The starting design is an antibody Fv docked across the strands and loops of a DUF2188 domain-containing protein from Solirubrobacter. The structures and binding effects described here are all computed by structure prediction, not measured in a laboratory.

Target: MTSAAPLHVIPHRLGTWHVQREGEEEPLSEHGSETEAELAATRDAGGADVFVHDRYERVHIAGCADE

Starting design: VH: EVQLVESGGGLVQPGGSLRLSCAASGFTSKYQEWHWVRQAPGKGLEWVAEFEAYFNKIYYADSVKGRFTISADTSKNTAYLQMNSLRAEDTAVYYCARIDPGGLLSIDESHFAYWGQGTLVTVSS VL: DIQMTQSPSSLSASVGDRVTITCRASQSIGNILAWYQQKPGKAPKLLIYSASTLQSGVPSRFSGSRSGTDFTLTISSLQPEDFATYYCQQSFGDTFTFGQGTKVEIK

Predicted structure:
Amino acid sequence: MTSAAPLHVIPHRLGTWHVQREGEEEPLSEHGSETEAELAATRDAGGADVFVHDRYERVHIAGCADE
Amino acid sequence: EVQLVESGGGLVQPGGSLRLSCAASGFTSKYQEWHWVRQAPGKGLEWVAEFEAYFNKIYYADSVKGRFTISADTSKNTAYLQMNSLRAEDTAVYYCARIDPGGLLSIDESHFAYWGQGTLVTVSS
Amino acid sequence: DIQMTQSPSSLSASVGDRVTITCRASQSIGNILAWYQQKPGKAPKLLIYSASTLQSGVPSRFSGSRSGTDFTLTISSLQPEDFATYYCQQSFGDTFTFGQGTKVEIK
Repeated sequence: MTSAAPLHVIPHRLGTWHVQREGEEEPLSEHGSETEAELAATRDAGGADVFVHDRYERVHIAGCADE
Repeated sequence: EVQLVESGGGLVQPGGSLRLSCAASGFTSKYQEWHWVRQAPGKGLEWVAEFEAYFNKIYYADSVKGRFTISADTSKNTAYLQMNSLRAEDTAVYYCARIDPGGLLSIDESHFAYWGQGTLVTVSS
Repeated sequence: DIQMTQSPSSLSASVGDRVTITCRASQSIGNILAWYQQKPGKAPKLLIYSASTLQSGVPSRFSGSRSGTDFTLTISSLQPEDFATYYCQQSFGDTFTFGQGTKVEIK
């Protein structure tokens, strides 16, 4: 029963990362590393997908080594 | 509907101080990213400082670090630039600028969708 | 700091001309580049962000593109209201930098 929109892990400048739910105007949280942001997004996802971005617009799905 | 209004510019001697204000209206997002951008007479644009008030992040250009302090009072929708130890090269029109938080990926970059009309600071003996 | 080298510094053109302005970044910045228009005595106005995305309300004769670290603003058919100074700006780095500006003047 996961109707929540996906979460996005987005790089911000100076080595910080934002977690933001798709469709929201505000980030949920800020983190000092991609790893910390991914962990936070995964905890908050409620079963929704977590997409990880880089600054060159490439995207992968978090938490799946067989992806 | 969105408006930014700068105030506080004027004539000041080298070594002096001045405080600029930027009053905002019409913004609905709680993610507030305030910027000051200056333009010396007849010259190009120079980014000066940022206050991101949602996560409380502050950034300065090297040319002003240690002399300028950016702050905001979010309850008044107003940002400030305290300018100390002013130099002749600080003479410029100072613009307040804000991002449009827009869609998801626009948070990843700072592009200034909203500008005030500027306030002139003249540093001269 | 990331330098933005803008060219030309000025150009003269007639109404109806195709105008091209370029910026080169001193390092890779992806698509994290904006273009602004500024008329005398006025604040800058955002035209394009993310290298090629047109800001709401901006006429479709404006377009942006990227090839590597080279960025181009194009005005497909210059109008009288387009005589202005144009700036590029990167926000990829720790500090933001603008190009030096390109003044577009009437021929």

Numbering is sequential along each chain. Binder residues carry H: for heavy or L: for light, and target residues have no prefix. CDR-H1 and CDR-H2 cover His18, Glu26, Pro27 and Glu30, while CDR-H3 lies over His8, Ile10 and Gln20. The light chain meets Arg55, Tyr56 and Glu57, and both chains reach Arg13 and Leu14. Each mutant is built on the running best, initially this design, and compared with it.

Does the H:K57H, H:P101V mutant gain or lose affinity for the target?

Result: It is predicted to gain affinity and becomes the running best. In CDR-H2, H:Lys57 formed a salt bridge with Glu30, whereas histidine both hydrogen-bonds to that residue and packs against it. In CDR-H3, valine rests on Glu25, which proline only grazed. Closer packing may explain the gain, but either change could be responsible.

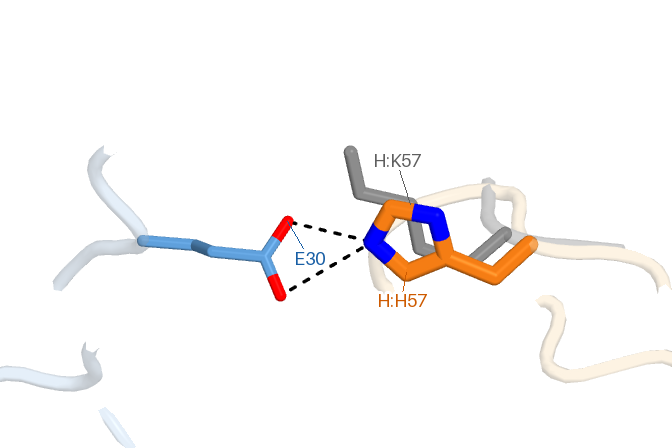
H:K57H beside Glu30, with the old side chain gray, the new one orange and target residues blue. In every panel, a dashed line is a polar contact in that particular model; the discussion ignores those that don't recur across predictions.

Is the effect of H:S106T, H:D108S and L:I32V on affinity enhancing, neutral or detrimental?

Result: Enhancing, by prediction, so all three carry forward. In CDR-H3, H:Thr106 just reaches Ile10, while H:Ser108 gives up aspartate's packing on Ile10 and backbone hydrogen bond to Arg55. In CDR-L1, L:Val32 shifts from Arg55 to Glu57. These contacts offer no clear explanation, though shedding a negative charge near Glu57 may help.

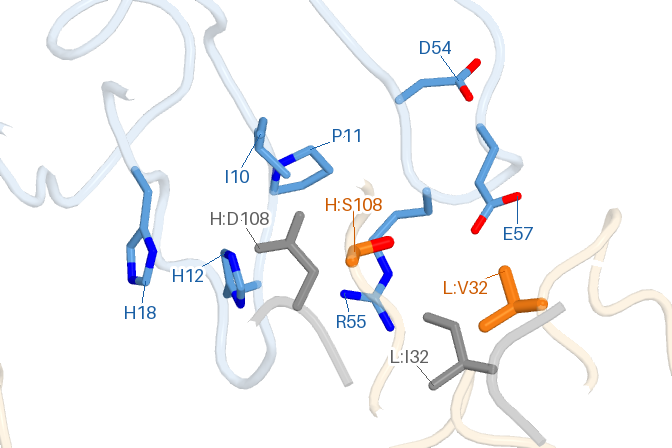
H:D108S and L:I32V near Ile10, Pro11, Arg55 and Glu57.

Does the H:Y31R, H:Y54S, H:Y59I mutant outperform the running best in binding?

Result: No; predicted performance is on par, and the running best stays. H:Arg31 and H:Ser54 give up the tyrosines' packing around Glu26 and Pro27, and H:Ile59 keeps Leu14 but loses Arg13. The binder shifts, bringing H:His57 against His12 and Leu14, which may compensate.

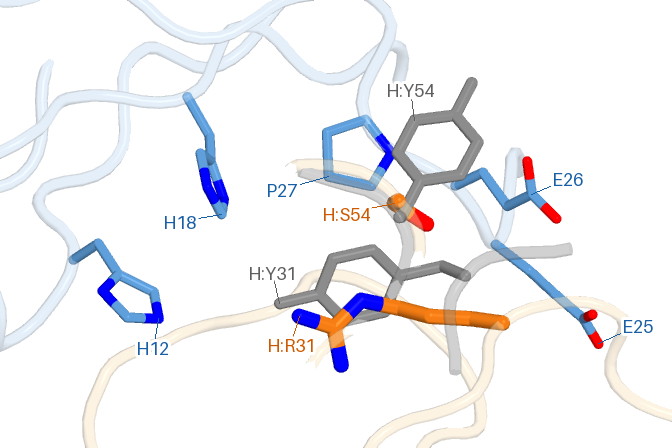
H:Y31R and H:Y54S near His18, Glu26 and Pro27.

Does H:F55Y raise or lower affinity?

Result: It lowers predicted affinity sharply and is dropped. H:Phe55 in CDR-H2 lies against His18, Pro27, Ser29 and Glu30. Tyrosine loses Ser29, the binder moves, and neighboring H:Tyr54 loses its hydrogen bond to the Pro27 backbone. The site seems to have little room for an added hydroxyl.

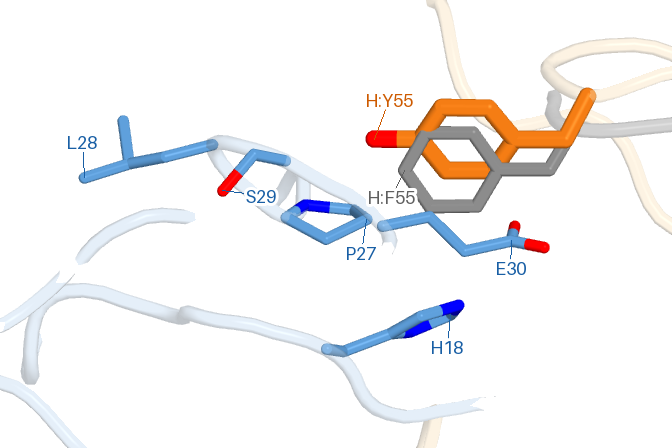
H:F55Y among His18, Pro27, Ser29 and Glu30.

How would you classify H:T28V with L:F92Y and L:G93M: enhancing, neutral or detrimental?

Result: Strongly detrimental in the model, so none is kept. H:Val28 lacks the hydroxyl with which threonine bonded to Glu25. In CDR-L3, L:Tyr92 still packs on Arg55 but loses Tyr56 and the backbone hydrogen bond to Arg55, while L:Met93 only brushes Arg13 and Leu14. The binder shifts, and the added bulk in this loop may be why.

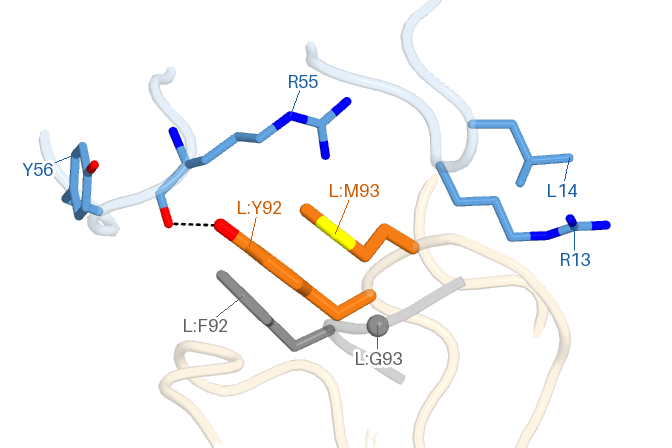
L:F92Y and L:G93M near Arg13, Leu14, Arg55 and Tyr56.

Is it correct to say that the H:K30L, H:G102N, L:G30T mutant binds better than the running best?

Result: No; it is predicted to underperform and is set aside. H:Leu30 preserves lysine's packing and backbone hydrogen bond at Glu26, H:Asn102 makes no lasting contact, and L:Thr30 settles against Glu57. The contacts leave the decline unclear, although replacing lysine removes a positive charge beside an acidic loop.

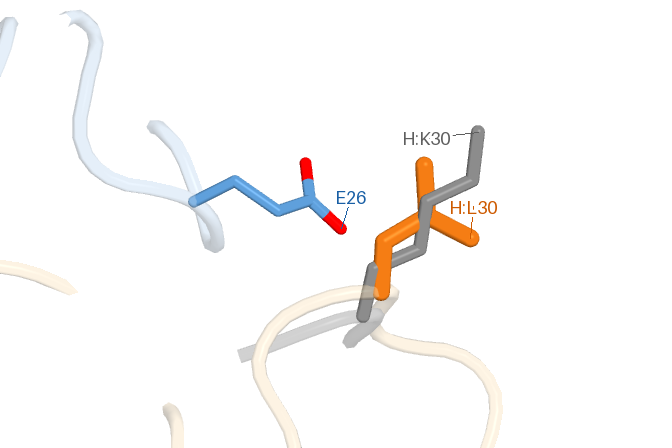
H:K30L beside Glu26.

Does the H:H57L mutant gain or lose affinity?

Result: It is predicted to lose heavily and is discarded. The model cannot place this binder with confidence, so its contacts are unknown. Lysine and histidine both offered Glu30 a polar partner, and leucine's inability to do so is a plausible cause.

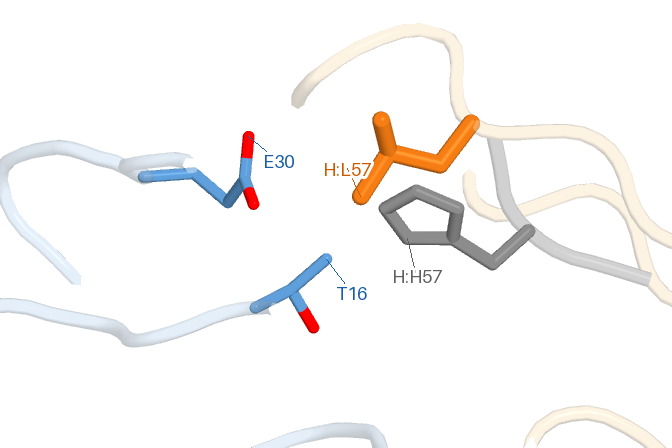
H:H57L near Thr16 and Glu30.

Is H:S110Y enhancing, neutral or detrimental for affinity?

Result: Enhancing, as modelled, and this mutant is the new running best. Serine at this CDR-H3 position had no lasting contact, but tyrosine packs against His12 and hydrogen-bonds to it. H:Leu104 also regains His8 and Ile10, and the H:Gly103 backbone bonds to Gln20, although CDR-H1 lets go of Glu25. The longer side chain probably helps seat the whole loop.

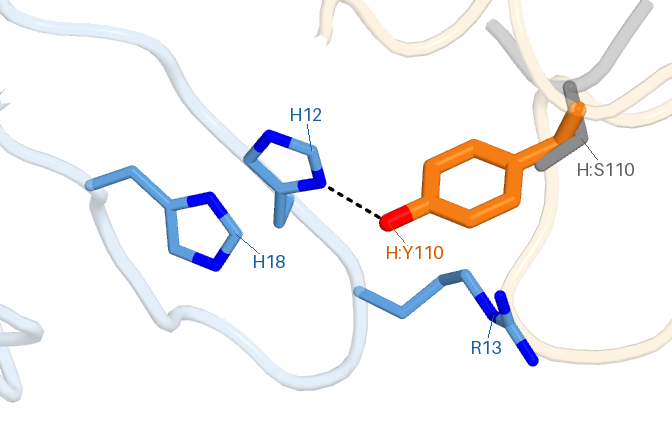
H:S110Y near His12, Arg13 and His18.

Does the mutant carrying H:K30H, H:L105A and L:F92W outperform the running best?

Result: No; its predicted binding is far weaker, and it is dropped. H:His30 adds a hydrogen bond to Glu26, and L:Trp92 keeps phenylalanine's contacts with Arg55 and Tyr56. H:Ala105, however, loses leucine's packing on His12 and backbone bonds to His12 and Gln20. That makes it the likeliest cause, though it is not tested alone.

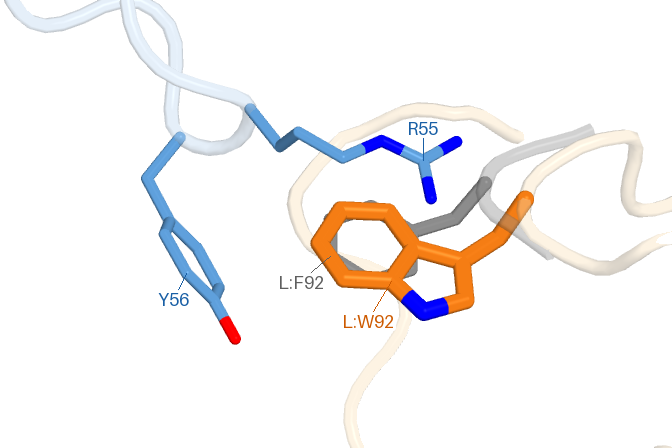
L:F92W beside Arg55 and Tyr56.

Does H:Y54F strengthen or weaken binding?

Result: Neither; predicted affinity is conserved, and tyrosine stays. Phenylalanine keeps the packing on Glu26 and Pro27 but cannot hydrogen-bond to the Pro27 backbone. That bond appears dispensable, consistent with the earlier tolerance of serine here.

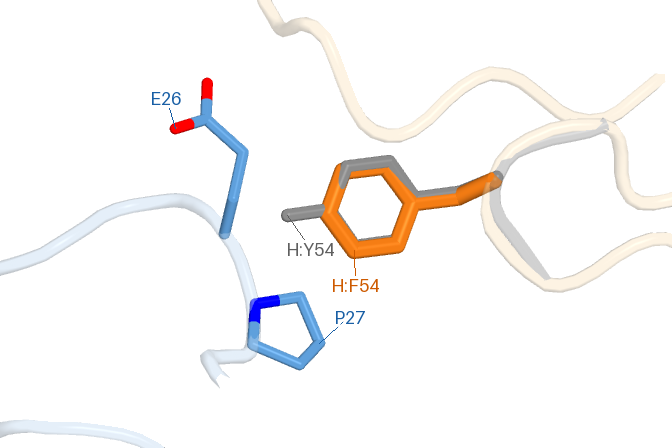
H:Y54F beside Glu26 and Pro27.

Are H:I107K and H:S108L together enhancing, neutral or detrimental?

Result: Strongly detrimental to computed affinity, so neither is kept. H:Ile107 packed against Arg55, whereas lysine finds no stable partner, perhaps because the like charges repel. H:Leu108 reaches Pro11, His12 and Arg55 but gives up the hydrogen bond that serine makes to Glu57 in the running best. H:Leu104 also leaves His8 and Ile10.

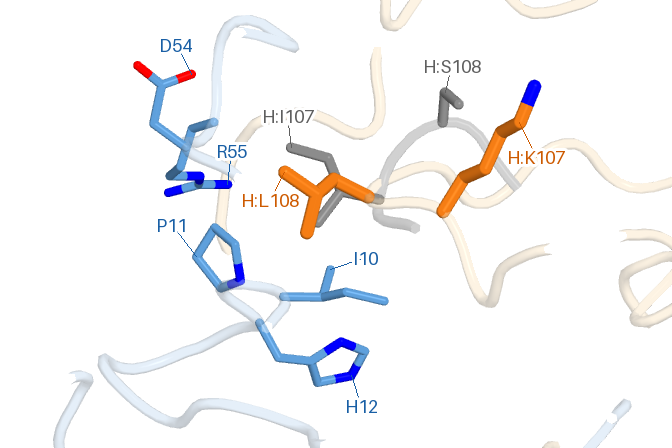
H:S108L and H:I107K near Pro11, His12 and Arg55, with the old binder laid onto the new pose.

Does the H:Y59L, H:S108I, L:G30L mutant bind better than the running best?

Result: No; it is predicted to fall far short and is discarded. H:Leu59 keeps Leu14 but loses Arg13, as isoleucine did in a neutral mutant. L:Leu30 gains packing on Arg55 and Tyr56. H:Ile108 trades the Glu57 hydrogen bond for contact with Ile10, and H:Leu105 leaves His12. As with leucine, a bulky nonpolar residue at H:108 may unsettle CDR-H3.

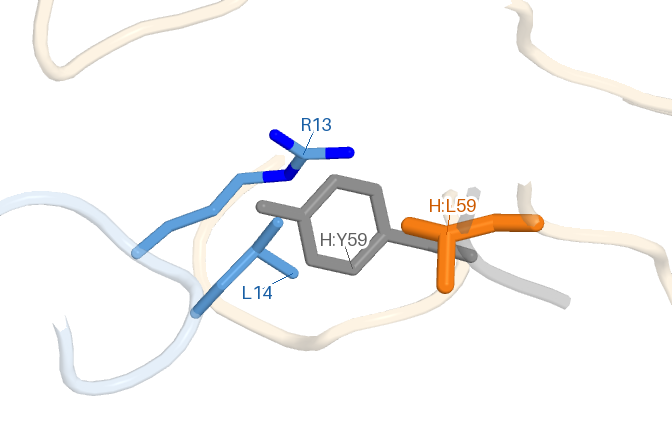
H:Y59L beside Arg13 and Leu14.

Is affinity gained or lost with H:T106L, L:F92M and L:D94G?

Result: Much is lost, according to the prediction, and the running best stands. H:Leu106 takes over His8 and Ile10 from H:Leu104 as the binder shifts. L:Met92 loses Tyr56 and the backbone bond to Arg55, and L:Gly94 loses aspartate's hydrogen bonds to Arg13 and Leu14. Both CDR3 loops are disturbed, so no single change can be blamed.

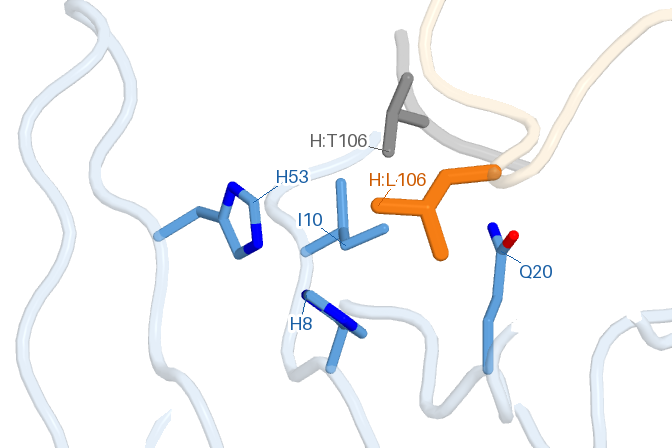
H:T106L near His8, Ile10, Gln20 and His53, with the old binder laid onto the new pose.

How would you classify H:F55V: enhancing, neutral or detrimental?

Result: Strongly detrimental in the prediction, so phenylalanine stays. Valine only skims His18, Pro27 and Glu30, and the hydrogen bonds from H:Ser29 and H:Lys30 to Glu26 disappear. With tyrosine also disfavored, this site seems to need a close match to the plain phenyl ring.

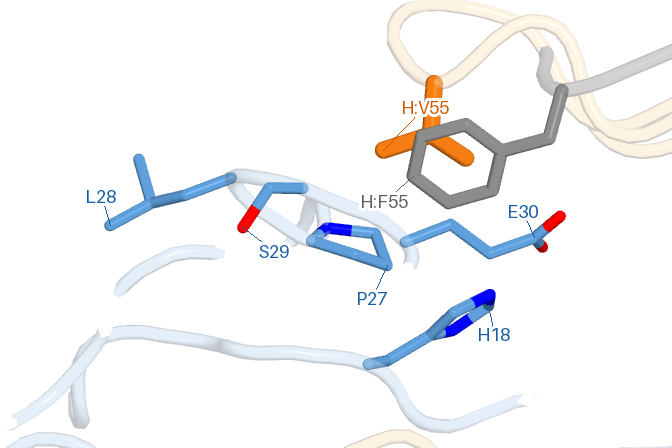
H:F55V among His18, Pro27, Ser29 and Glu30.

Does combining H:Y59F, H:L105I and L:F96Q outperform the running best?

Result: No; modelled binding is much weaker, and the changes are dropped. H:Phe59 holds only Leu14, and L:Gln96 loses phenylalanine's packing on Arg13. H:Ile105 loses leucine's hold on His12 and Gln20. Isoleucine is just as nonpolar but branches closer to the backbone, so shape may matter here.

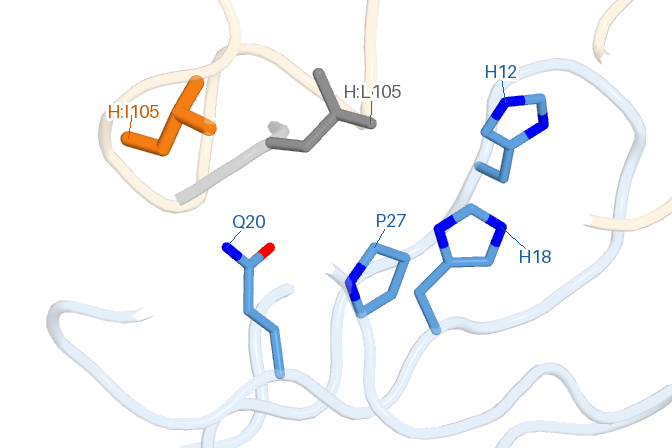
H:L105I near His12, His18, Gln20 and Pro27.

Does the H:Y59D, H:L104P, L:F92L mutant gain or lose affinity?

Result: It suffers a large predicted loss and is set aside. H:Asp59 makes a salt bridge with Arg13 but leaves Leu14. H:Pro104 touches Glu22 instead of His8, Ile10 and Gln20, and L:Leu92 loses Tyr56 and the backbone bond to Arg55. The new salt bridge apparently cannot offset the lost packing, and proline may also distort the loop.

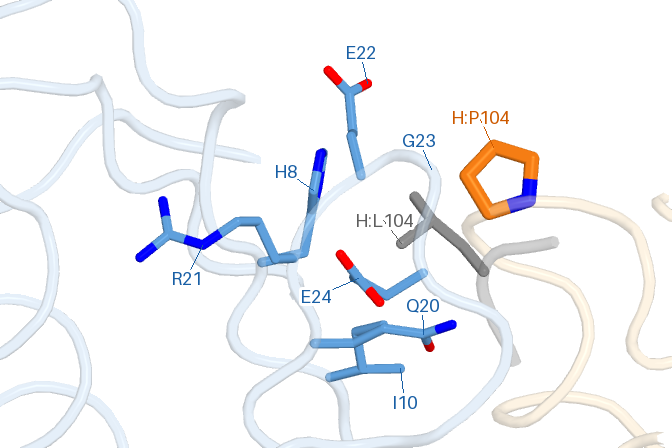
H:L104P near His8, Ile10, Gln20 and Glu22.

Is the combination of H:Y54F, H:L104K and H:L105N enhancing, neutral or detrimental?

Result: Strongly detrimental, as computed, and it is not carried forward. H:Y54F was neutral alone, which points to the CDR-H3 changes. H:Lys104 makes no lasting contact, H:Asn105 only brushes Gln20 and Glu24, and H:Gly103 loses its bond to Gln20. Polar side chains seem to be poor substitutes for the leucines on this strand surface.

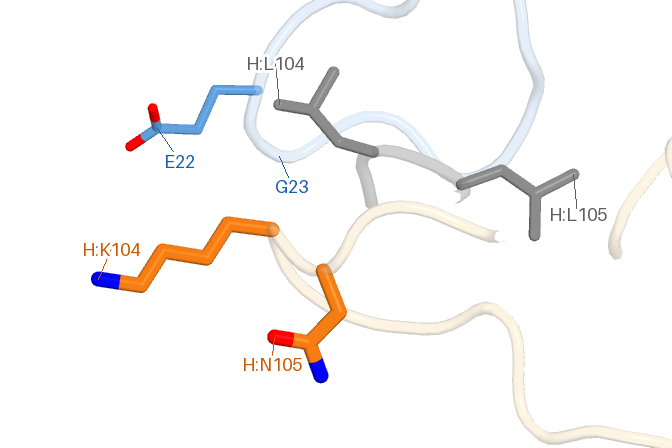
H:L105N and H:L104K near Glu22 and Gly23, with the old binder laid onto the new pose.

Does the mutant with H:Y59K, H:D100N, H:I107L and H:F112L outperform the running best?

Result: Yes; it is predicted to bind better, and all four changes are kept. H:Leu107 packs on Arg13 as well as Arg55, while H:Lys59 retains only Leu14. H:His57 gains His12 and Leu14, although H:Leu105 leaves His12 and H:Tyr110 loses its hydrogen bond there. Positions H:100 and H:112 have no lasting target contact before or after. A more positive charge may suit this acidic target, but the contributions cannot be separated.

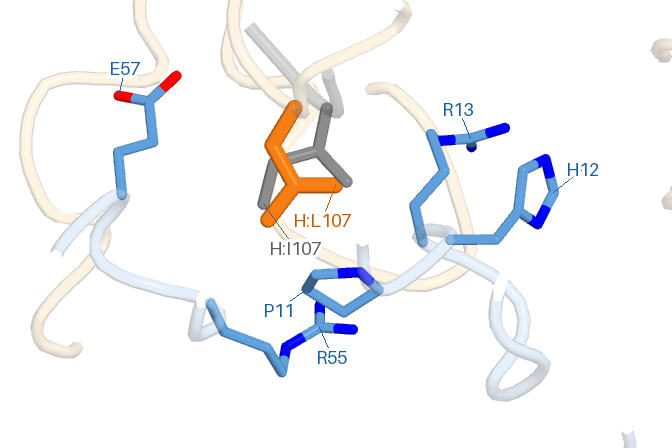
H:I107L near His12, Arg13, Arg55 and Glu57.

This last mutant is the best overall, with a confidently modelled interface and much stronger predicted binding than the starting design.

Final design: VH: EVQLVESGGGLVQPGGSLRLSCAASGFTSKYQEWHWVRQAPGKGLEWVAEFEAYFNHIKYADSVKGRFTISADTSKNTAYLQMNSLRAEDTAVYYCARINVGGLLTLSEYHLAYWGQGTLVTVSS VL: DIQMTQSPSSLSASVGDRVTITCRASQSIGNVLAWYQQKPGKAPKLLIYSASTLQSGVPSRFSGSRSGTDFTLTISSLQPEDFATYYCQQSFGDTFTFGQGTKVEIK

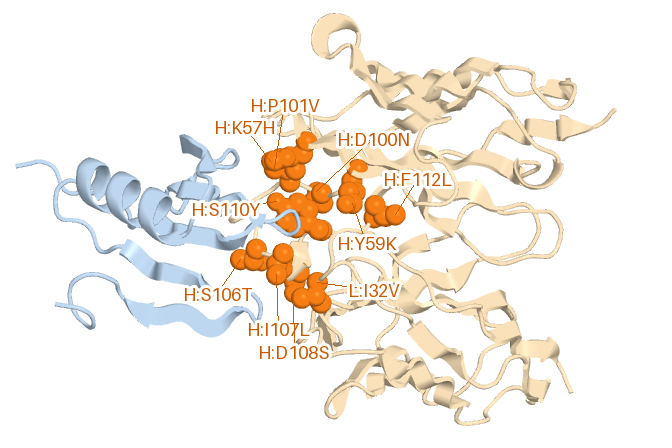
The whole final complex, with the target pale blue, the binder pale orange and side chains that differ from the start as orange spheres.

The clearest lessons come from single changes. The predictions favor phenylalanine at H:55 against His18 and Pro27, a polar partner for Glu30 such as histidine at H:57, and tyrosine at H:110 reaching His12.

Combined changes give less certain guidance. They favor leucines at H:104 and H:105 around His8, Ile10 and Gln20, a nonpolar residue at H:107 against Arg55, and a small polar one at H:108 beside Glu57. In the light chain, the favored designs keep L:Phe92 on Arg55 and Tyr56, with L:Asp94 and L:Phe96 around Arg13 and Leu14. H:54 and H:59 appear more forgiving.

The predictions argue against enlarging or shrinking H:Phe55, facing Glu30 with leucine, replacing the H:104 and H:105 leucines, or adding nonpolar bulk at H:108. New contacts are rarely enough when they come at the cost of CDR-H3's seat on the target's strands.